A helical minibinder against a PaaX-like Cas2-like domain

The starting design is a 73-residue minibinder that lays two helices against its target, the transcriptional repressor PaaX-like central Cas2-like domain-containing protein from Candidatus Doudnabacteria. All structures and changes in binding described here come from computation, not measurement.

Target sequence: MPKAAKWDGRWWAVLADIPVKDRVWADQFRVKVKTLGFYPLQRTVWFYPFDPRDEIDFVAEFYHVYRFVTVIRVDKLNENDRQTLQKYFRDQKII

Starting design: MIEKYLEKLLKILSKYLDKFLEIFRKMREGGSSEESAREAKNEAREQIEKIEMLMKLVDIPIEEVEEEKKKKQ

Structure prediction before any mutation:
Amino acid sequence: MPKAAKWDGRWWAVLADIPVKDRVWADQFRVKVKTLGFYPLQRTVWFYPFDPRDEIDFVAEFYHVYRFVTVIRVDKLNENDRQTLQKYFRDQKII
Amino acid sequence: MIEKYLEKLLKILSKYLDKFLEIFRKMREGGSSEESAREAKNEAREQIEKIEMLMKLVDIPIEEVEEEKKKKQ
């Protein structure tokens, strides 16, 4: 039984540096991003193995933080981060 | 209003369905190629995860409506 789901080896990162004055919105945004299954590699940086732009745009707009949120594609990570992310998402059976 | 957000979610769903139909078309056209079949299966797995994420997005406006009803008591 072939269980080797071939993800393309690239990551998507959500970066959100939200001002302290918007703390309530920022907390709600972070909770929902975590609920969606993103991995919090840093306090303001979350990773996902598939393109989340439409979904993150929706969440960021709903909580009024759209202008502070950026989504980028990441081709390569250092070995430690790559292994951490791969383990997490393989344990979740997403990749 | 909740209608605005539901329309946005429907647009996202429509994109997922379009991508799924494209995957199905690729499977029909490349049915004899092992590489083509493997690629289509990987794309389908990606869309399944995206659909599961969309279901969680639907909860967001629903929770907001319920919260507003409680505040109007």
């Amino acid at each position: 039984m072939p269980k080797a789901a071939k993800w393309d080896g690239r990551w998507w990162a959500v970066l959100a540096d939200i001002p302290v004055k918007d703390r309530v919105w920022a907390d709600q945004f972070r909770v929902k991003v975590k609920t969606l299954g993103f991995y919090p590699l840093q306090r303001t940086v979350w990773f996902y193995p598939f393109d989340p732009r439409d979904e993150i745009d929706f969440v960021a707009e709903f909580y009024h933080v759209y202008r502070f949120v950026t989504v980028i594609r990441v081709d390569k990570l250092n070995e430690n981060d790559r292994q951490t992310l791969q383990k997490y998402f393989r344990d979740q059976k997403i990749i | 209003m909740i209608e605005k957000y539901l329309e946005k979610l429907l647009k996202i769903l429509s994109k997922y369905l379009d991508k799924f139909l494209e995957i199905f078309r690729k499977m029909r056209e490349g049915g004899s190629s092992e590489e083509s079949a493997r690629e289509a299966k990987n794309e389908a797995r990606e869309q399944i995860e995206k659909i599961e994420m969309l279901m969680k997005l639907v909860d967001i406006p629903i929770e907001e409506v319920e919260e507003e009803k409680k505040k109007k008591q």

The binder's first helix follows a target helix, setting Tyr5, Lys8 and Leu9 against target Phe58, and Ile12, Lys15 and Tyr16 against target Asp54 and Glu55. Its second helix reaches from the target's N-terminal loop, past target Phe50, to target Leu36, Phe62 and Tyr63. Each mutant is compared with the baseline, the best design up to that point, which is initially the starting design.

1. Swapped into the baseline, Y5W/R45Y/M53A/E63D is predicted to impair binding severely. The mutant has no reliable pose, so only the old contacts offer clues. Binder Met53 lies against target Leu36, Phe38, Tyr48 and Glu55, and alanine would leave much of that space empty. Trp5 adds bulk beside target Phe58 and Phe62, Tyr45 replaces an arginine touching target Ala5, and Asp63 shortens the reach to target Lys32. Any of these could contribute.

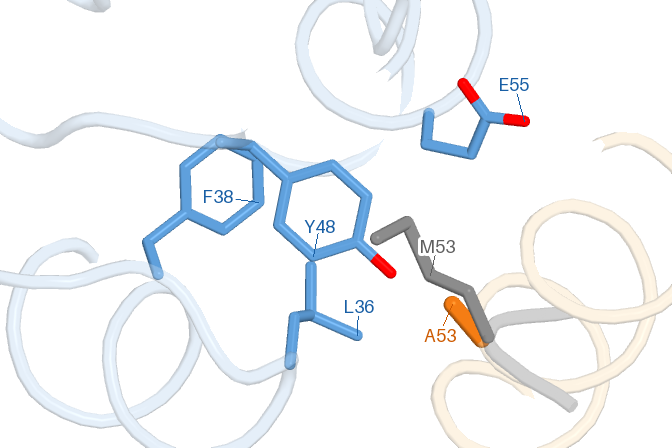
M53A laid onto the earlier design's pose near target Leu36, Phe38, Tyr48 and Glu55, with the old side chain gray, the new one orange and target residues blue. In every panel, a dashed line is a polar contact in that particular model; a bond that most other predictions lack is treated as absent in the text.

2. With Y16R/E46K/M53K/K56V, the binder is predicted to bind less avidly, and its placement becomes uncertain. The swaps replace Tyr16, hydrogen-bonded to target Glu55; Glu46, resting on target Phe50; and Lys56, bonded to the backbone of target Thr35. Lys53 would also bring a charge into methionine's largely nonpolar surroundings, a plausible cost, though one not tested alone.

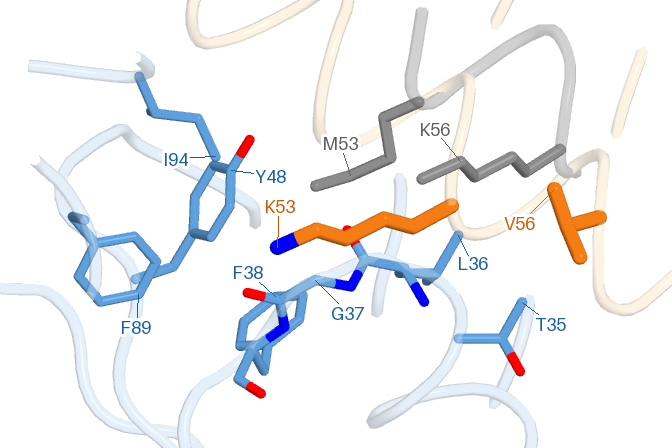
M53K/K56V laid onto the earlier pose, with target Thr35, Leu36, Phe38 and Tyr48.

3. For Y5W/R38K/N42H/R45Y, computed affinity shows a steep decline from the baseline. No dependable pose emerges. Binder Arg38 only grazes target Lys6, whereas Asn42 hydrogen-bonds to that residue's backbone, a geometry histidine may not reproduce. Trp5 and Tyr45 recur from the first mutant, suggesting that one or both large rings fit poorly.

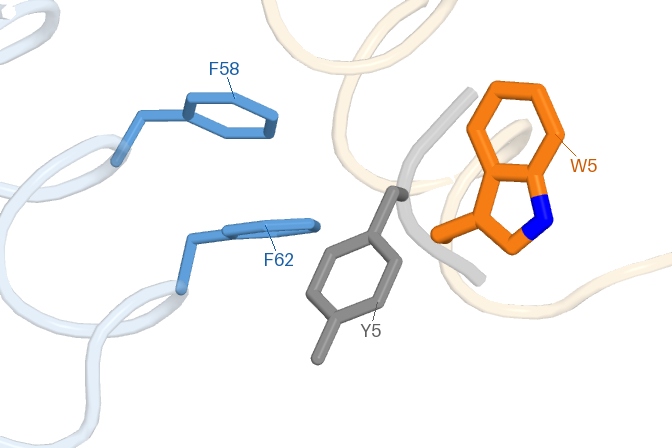
Y5W laid onto the earlier pose beside target Phe58 and Phe62.

4. E46S/E63R appears, in the prediction, to impair binding. The new contacts are unresolved. Serine offers less surface to target Phe50 than Glu46 does, and Arg63 puts a positive charge where glutamate pairs with target Lys32. Lost packing and charge repulsion are both reasonable explanations.

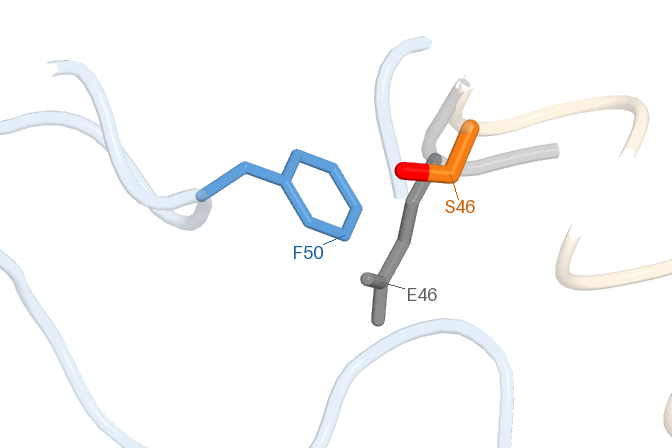
E46S beside target Phe50.

5. One would expect the E49D/L57Y mutant to bind much more weakly than the baseline. It cannot be placed with confidence. Binder Leu57 sits among target Leu36, Glu55 and Phe58, where a rigid tyrosine ring may be too large. Asp49 also shortens a side chain that touches target Ile94, and aspartate is less suited to a helix.

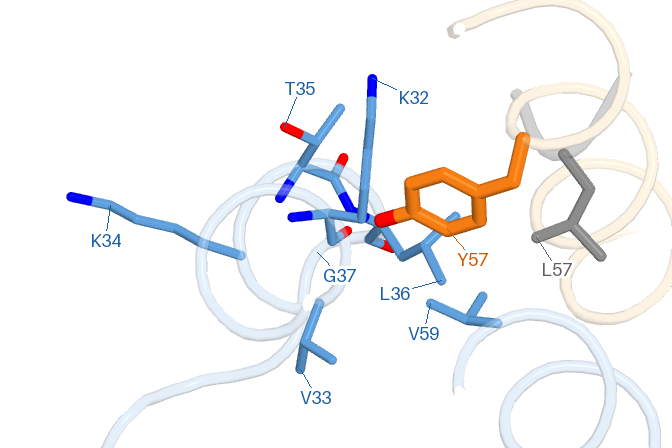
L57Y laid onto the earlier pose, with target Lys32, Thr35, Leu36 and Val59.

6. Introduced into the baseline, Y5F/R45A/K56I/K70R boosts predicted binding. Phe5 keeps tyrosine's contacts with target Phe58 and Phe62 and adds target Glu61, which also gains a salt bridge from binder Lys4. Ile56 trades a backbone hydrogen bond for packing against target Thr35, while staying on Leu36. Ala45 merely brushes target Lys6, and Arg70 makes no lasting contact. Better nonpolar fit may explain the gain, as may removing positive charge near the target's lysine-rich N-terminus. All four swaps enter the baseline.

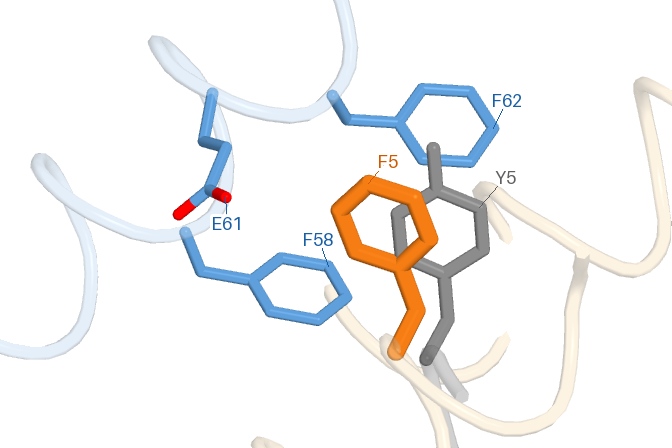
Y5F with target Phe58, Glu61 and Phe62.

7. With Y16F/E63R, the binder may well bind far less avidly, according to the prediction. Its pose is undetermined. Phenylalanine lacks the hydroxyl through which Tyr16 bonds to target Glu55, and Arg63 again reverses the charge facing target Lys32. Both mutants carrying Arg63 fare poorly, which points toward that reversal without isolating it.

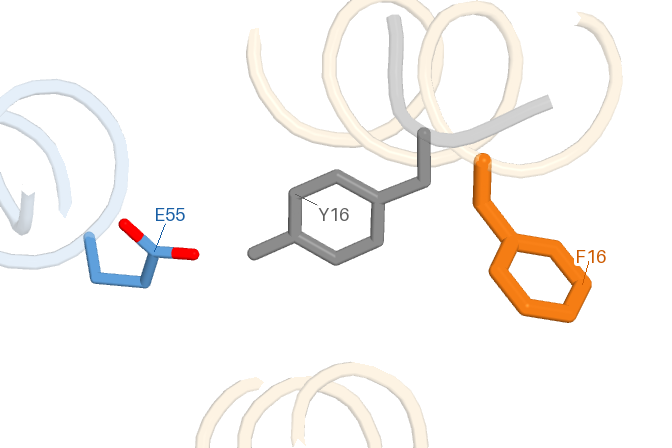
Y16F beside target Glu55.

8. The affinity computed for E35Q/I60Y falls far below the baseline, and no trustworthy arrangement is found. Binder Glu35 scarcely meets target Lys3, while Ile60 nestles against target Lys32, Phe62 and Tyr63. Crowding by the larger Tyr60 therefore seems the likelier cause.

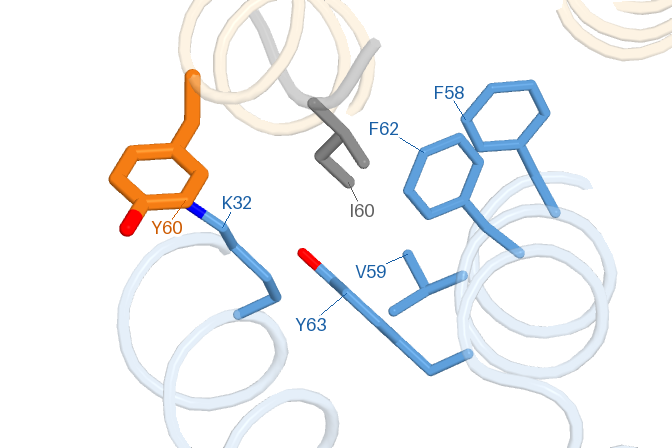
I60Y laid onto the earlier pose among target Lys32, Phe58, Val59, Phe62 and Tyr63.

9. A45N/M53A/L57N/E64Q appears to impair modelled binding greatly. The mutant has no settled position on the target. Ala53 and Asn57 together strip nonpolar surface from the patch around target Leu36, which probably matters more than changing Ala45, at the fringe, or neutralizing Glu64, beside target Phe62.

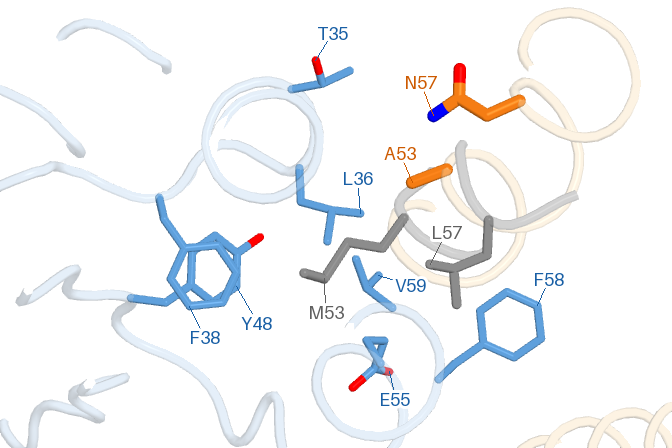
M53A/L57N laid onto the earlier pose, with target Leu36, Phe38, Tyr48, Glu55 and Phe58.

10. One would expect the S32G/E49I mutant to bind more tightly than the baseline. Binder position 32 lies in a loop and has no steady target contact as either residue. Ile49 touches target Ile94, as glutamate does, but offers a hydrocarbon surface with no charge to shed water from. That may explain the gain, although an effect of Gly32 on the loop remains possible. Binder Met53 loses contact with target Phe38. Both swaps are carried forward.

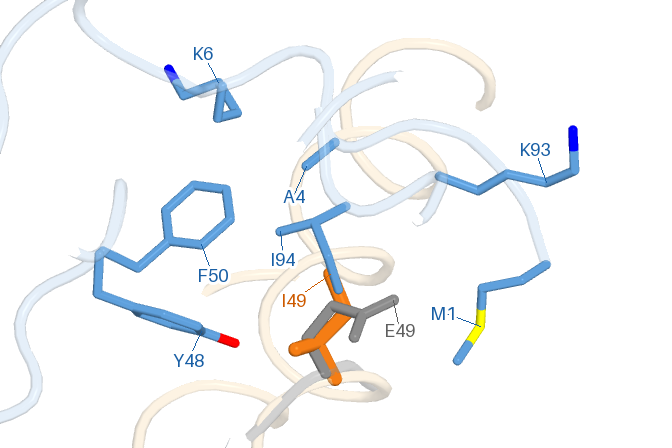
E49I with target Lys6, Tyr48, Phe50 and Ile94.

11. Placed in the baseline, E43H/L57H sharply impairs predicted binding and leaves the pose in doubt. In the baseline, binder Glu43 forms a salt bridge with target Lys6, which histidine cannot replace. His57 brings a polar ring between target Leu36 and Phe58, extending the poor showing of mutants with polar or aromatic residues there.

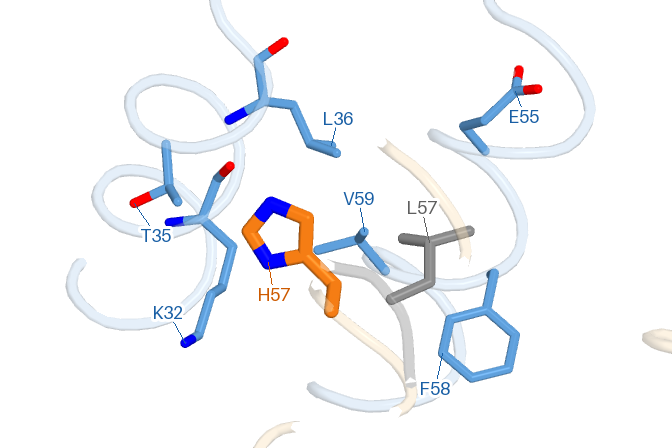
L57H laid onto the earlier pose near target Leu36, Glu55, Phe58 and Val59.

12. With L9F/K15N/E43W/E64Y, the binder is expected to bind much less avidly. Here the new contacts can be read. Phe9 only skims target Phe58, Asn15 gives up the salt bridge to target Asp54, and Trp43 loses target Lys6; Tyr64 stays on target Phe62. Elsewhere, binder Lys4 loses its bridge to target Glu61, while Glu46 and Lys50 lose packing against target Phe50 and Glu55, respectively. The interface seems to loosen broadly despite the added aromatic surface.

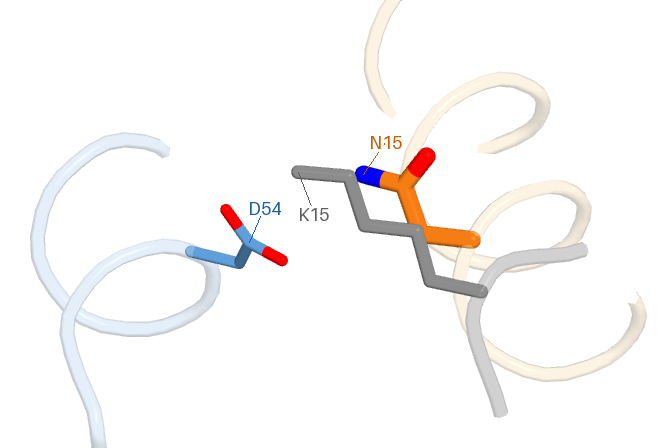
K15N beside target Asp54.

13. For K8H/E43A, predicted affinity shows no real departure from the baseline. His8 still rests on target Phe58 but drops the salt bridge to target Glu61, and Ala43 drops the one to target Lys6. These pairs appear dispensable, perhaps because water competes for exposed charges. By inference, losing Glu43 is not the main trouble in the preceding two mutants. The baseline stands.

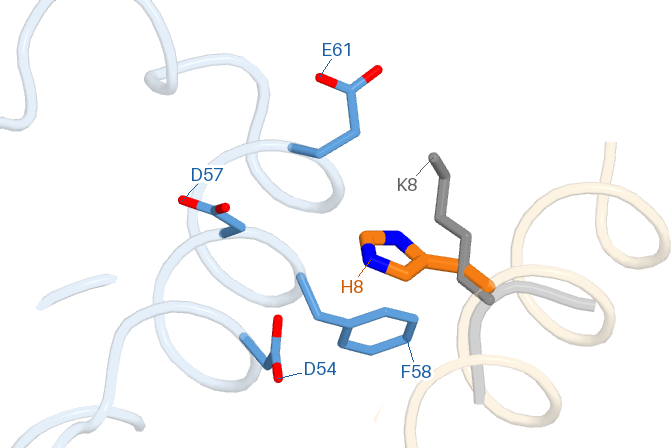
K8H with target Asp54, Asp57, Phe58 and Glu61.

14. I56M/I60V appears, by computation, to impair binding heavily, with no credible pose. Valine shortens Ile60, which now touches target Lys32, Phe58, Phe62 and Tyr63, and methionine puts a flexible chain in place of Ile56 against target Thr35 and Leu36. Both swaps preserve hydrophobicity, so shape seems to matter at one or both sites.

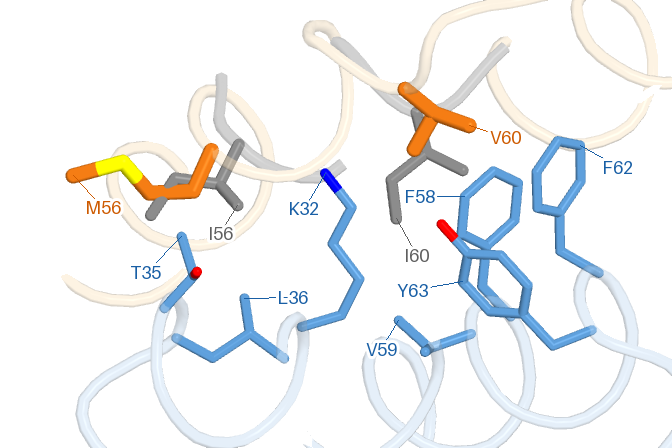
I56M/I60V with target Thr35, Leu36, Phe58, Phe62 and Tyr63.

15. One would expect the K50E/E52S mutant to bind far more weakly than the baseline. Its contacts cannot be assigned. Binder Lys50 both hydrogen-bonds to the backbone of target Asp51 and pairs with target Glu55; glutamate could do neither and would face like charge. Since Glu52 has no steady target contact, the reversal is the probable cause.

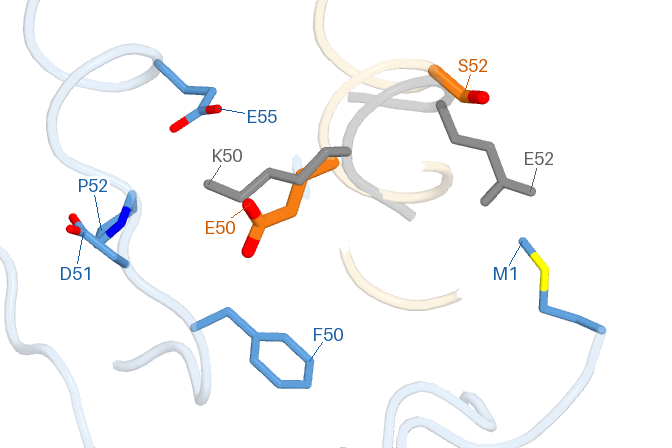
K50E/E52S laid onto the earlier pose, with target Phe50, Asp51, Pro52 and Glu55.

16. Swapped into the baseline, K4H/A45M leaves predicted binding essentially unaltered. His4 turns a salt bridge with target Glu61 into a hydrogen bond. Met45 packs against target Ala5, where alanine only grazes target Lys3 and Ala4. Extra contact with this terminal loop seems to add little, and neither swap is kept.

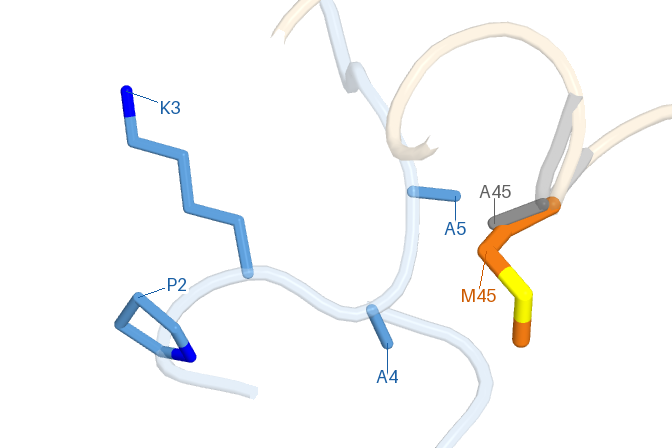
A45M beside target Pro2, Lys3, Ala4 and Ala5.

17. With Y16R/E46L, the binder may well bind more avidly, as modelled. Arg16 replaces a hydrogen bond to target Glu55 with salt bridges to both Asp54 and Glu55, while binder Lys15 loses its packing against target Asp54. Leu46 gives target Phe50 a nonpolar partner. Either swap could supply the gain, and both join the baseline. The second mutant also carries Arg16, so its decline probably stems from the accompanying swaps.

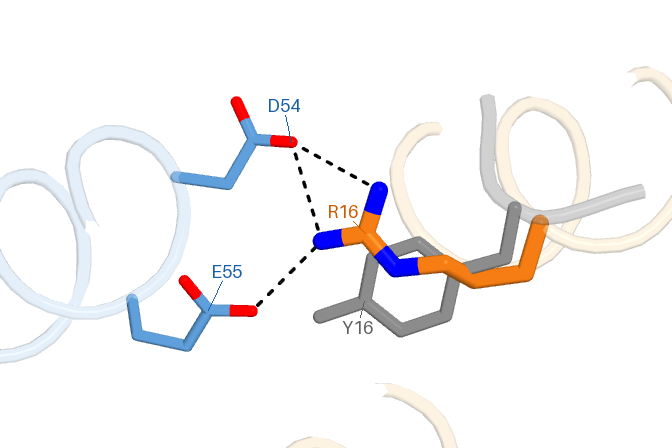
Y16R with target Asp54 and Glu55.

18. Computed affinity for R16M/L57M declines from the baseline. Met16 holds no steady contact, forfeiting the bridges to target Asp54 and Glu55. Met57 keeps target Glu55 and Phe58 but misses Leu36, and binder Ile60 slips off target Phe58. A new salt bridge from binder Glu52 to target Lys3 apparently does not compensate for the lost charge pairing and packing.

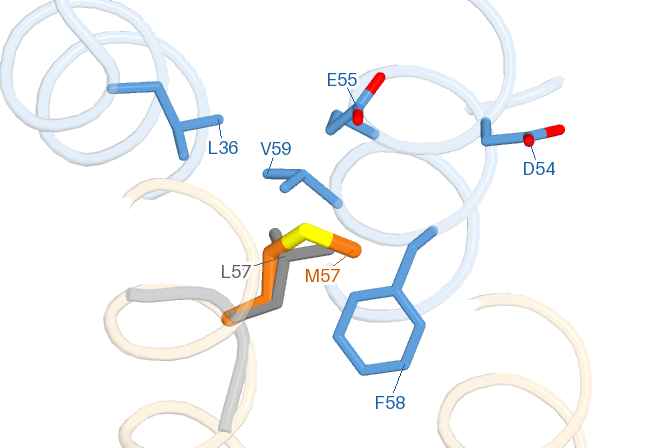
L57M with target Leu36, Asp54, Glu55, Phe58 and Val59.

The best design overall is mutant 17, which carries Y5F/Y16R/S32G/R45A/E46L/E49I/K56I/K70R. It has a confidently modelled interface and is predicted to bind far better than the starting design.

Final design: MIEKFLEKLLKILSKRLDKFLEIFRKMREGGGSEESAREAKNEAALQIIKIEMLMILVDIPIEEVEEEKRKKQ

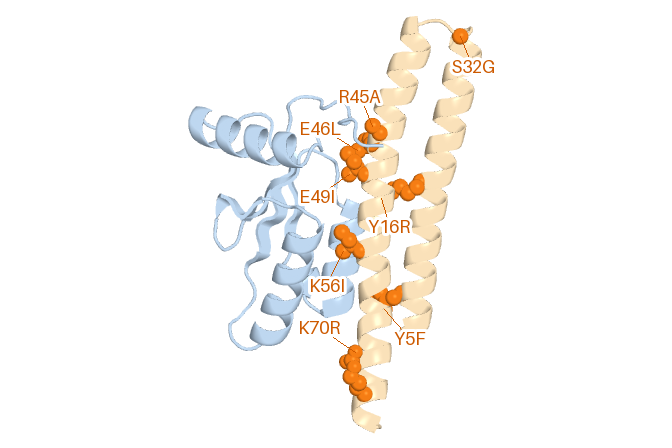
The whole final complex, with the target pale blue, the binder pale orange and side chains that differ from the start as orange spheres.

What the predictions favor against this target is a closely fitted nonpolar surface flanked by complementary charges, although no swap is tested alone. Binder Met53, Ile56, Leu57 and Ile60 cover the patch formed by target Leu36, Tyr48, Phe58, Phe62 and Tyr63, with Phe5 and Leu9 closing on target Phe58 from the other helix. Binder Leu46 and Ile49 extend the aliphatic surface to target Phe50 and Ile94. Target Asp54 and Glu55 call for positive partners, supplied by binder Lys15, Arg16 and Lys50, while target Lys32 is matched by binder Glu63.

The predictions are more tolerant at binder positions 4, 8 and 43, and accept either alanine or methionine at 45. They argue against reversing the charge at binder position 50 or 63, shrinking or charging Met53, placing rings or polar groups at 57, and enlarging Phe5 or Ile60. Even among positions 56, 57 and 60, where the swaps may look conservative, they favor keeping the exact shapes of isoleucine and leucine.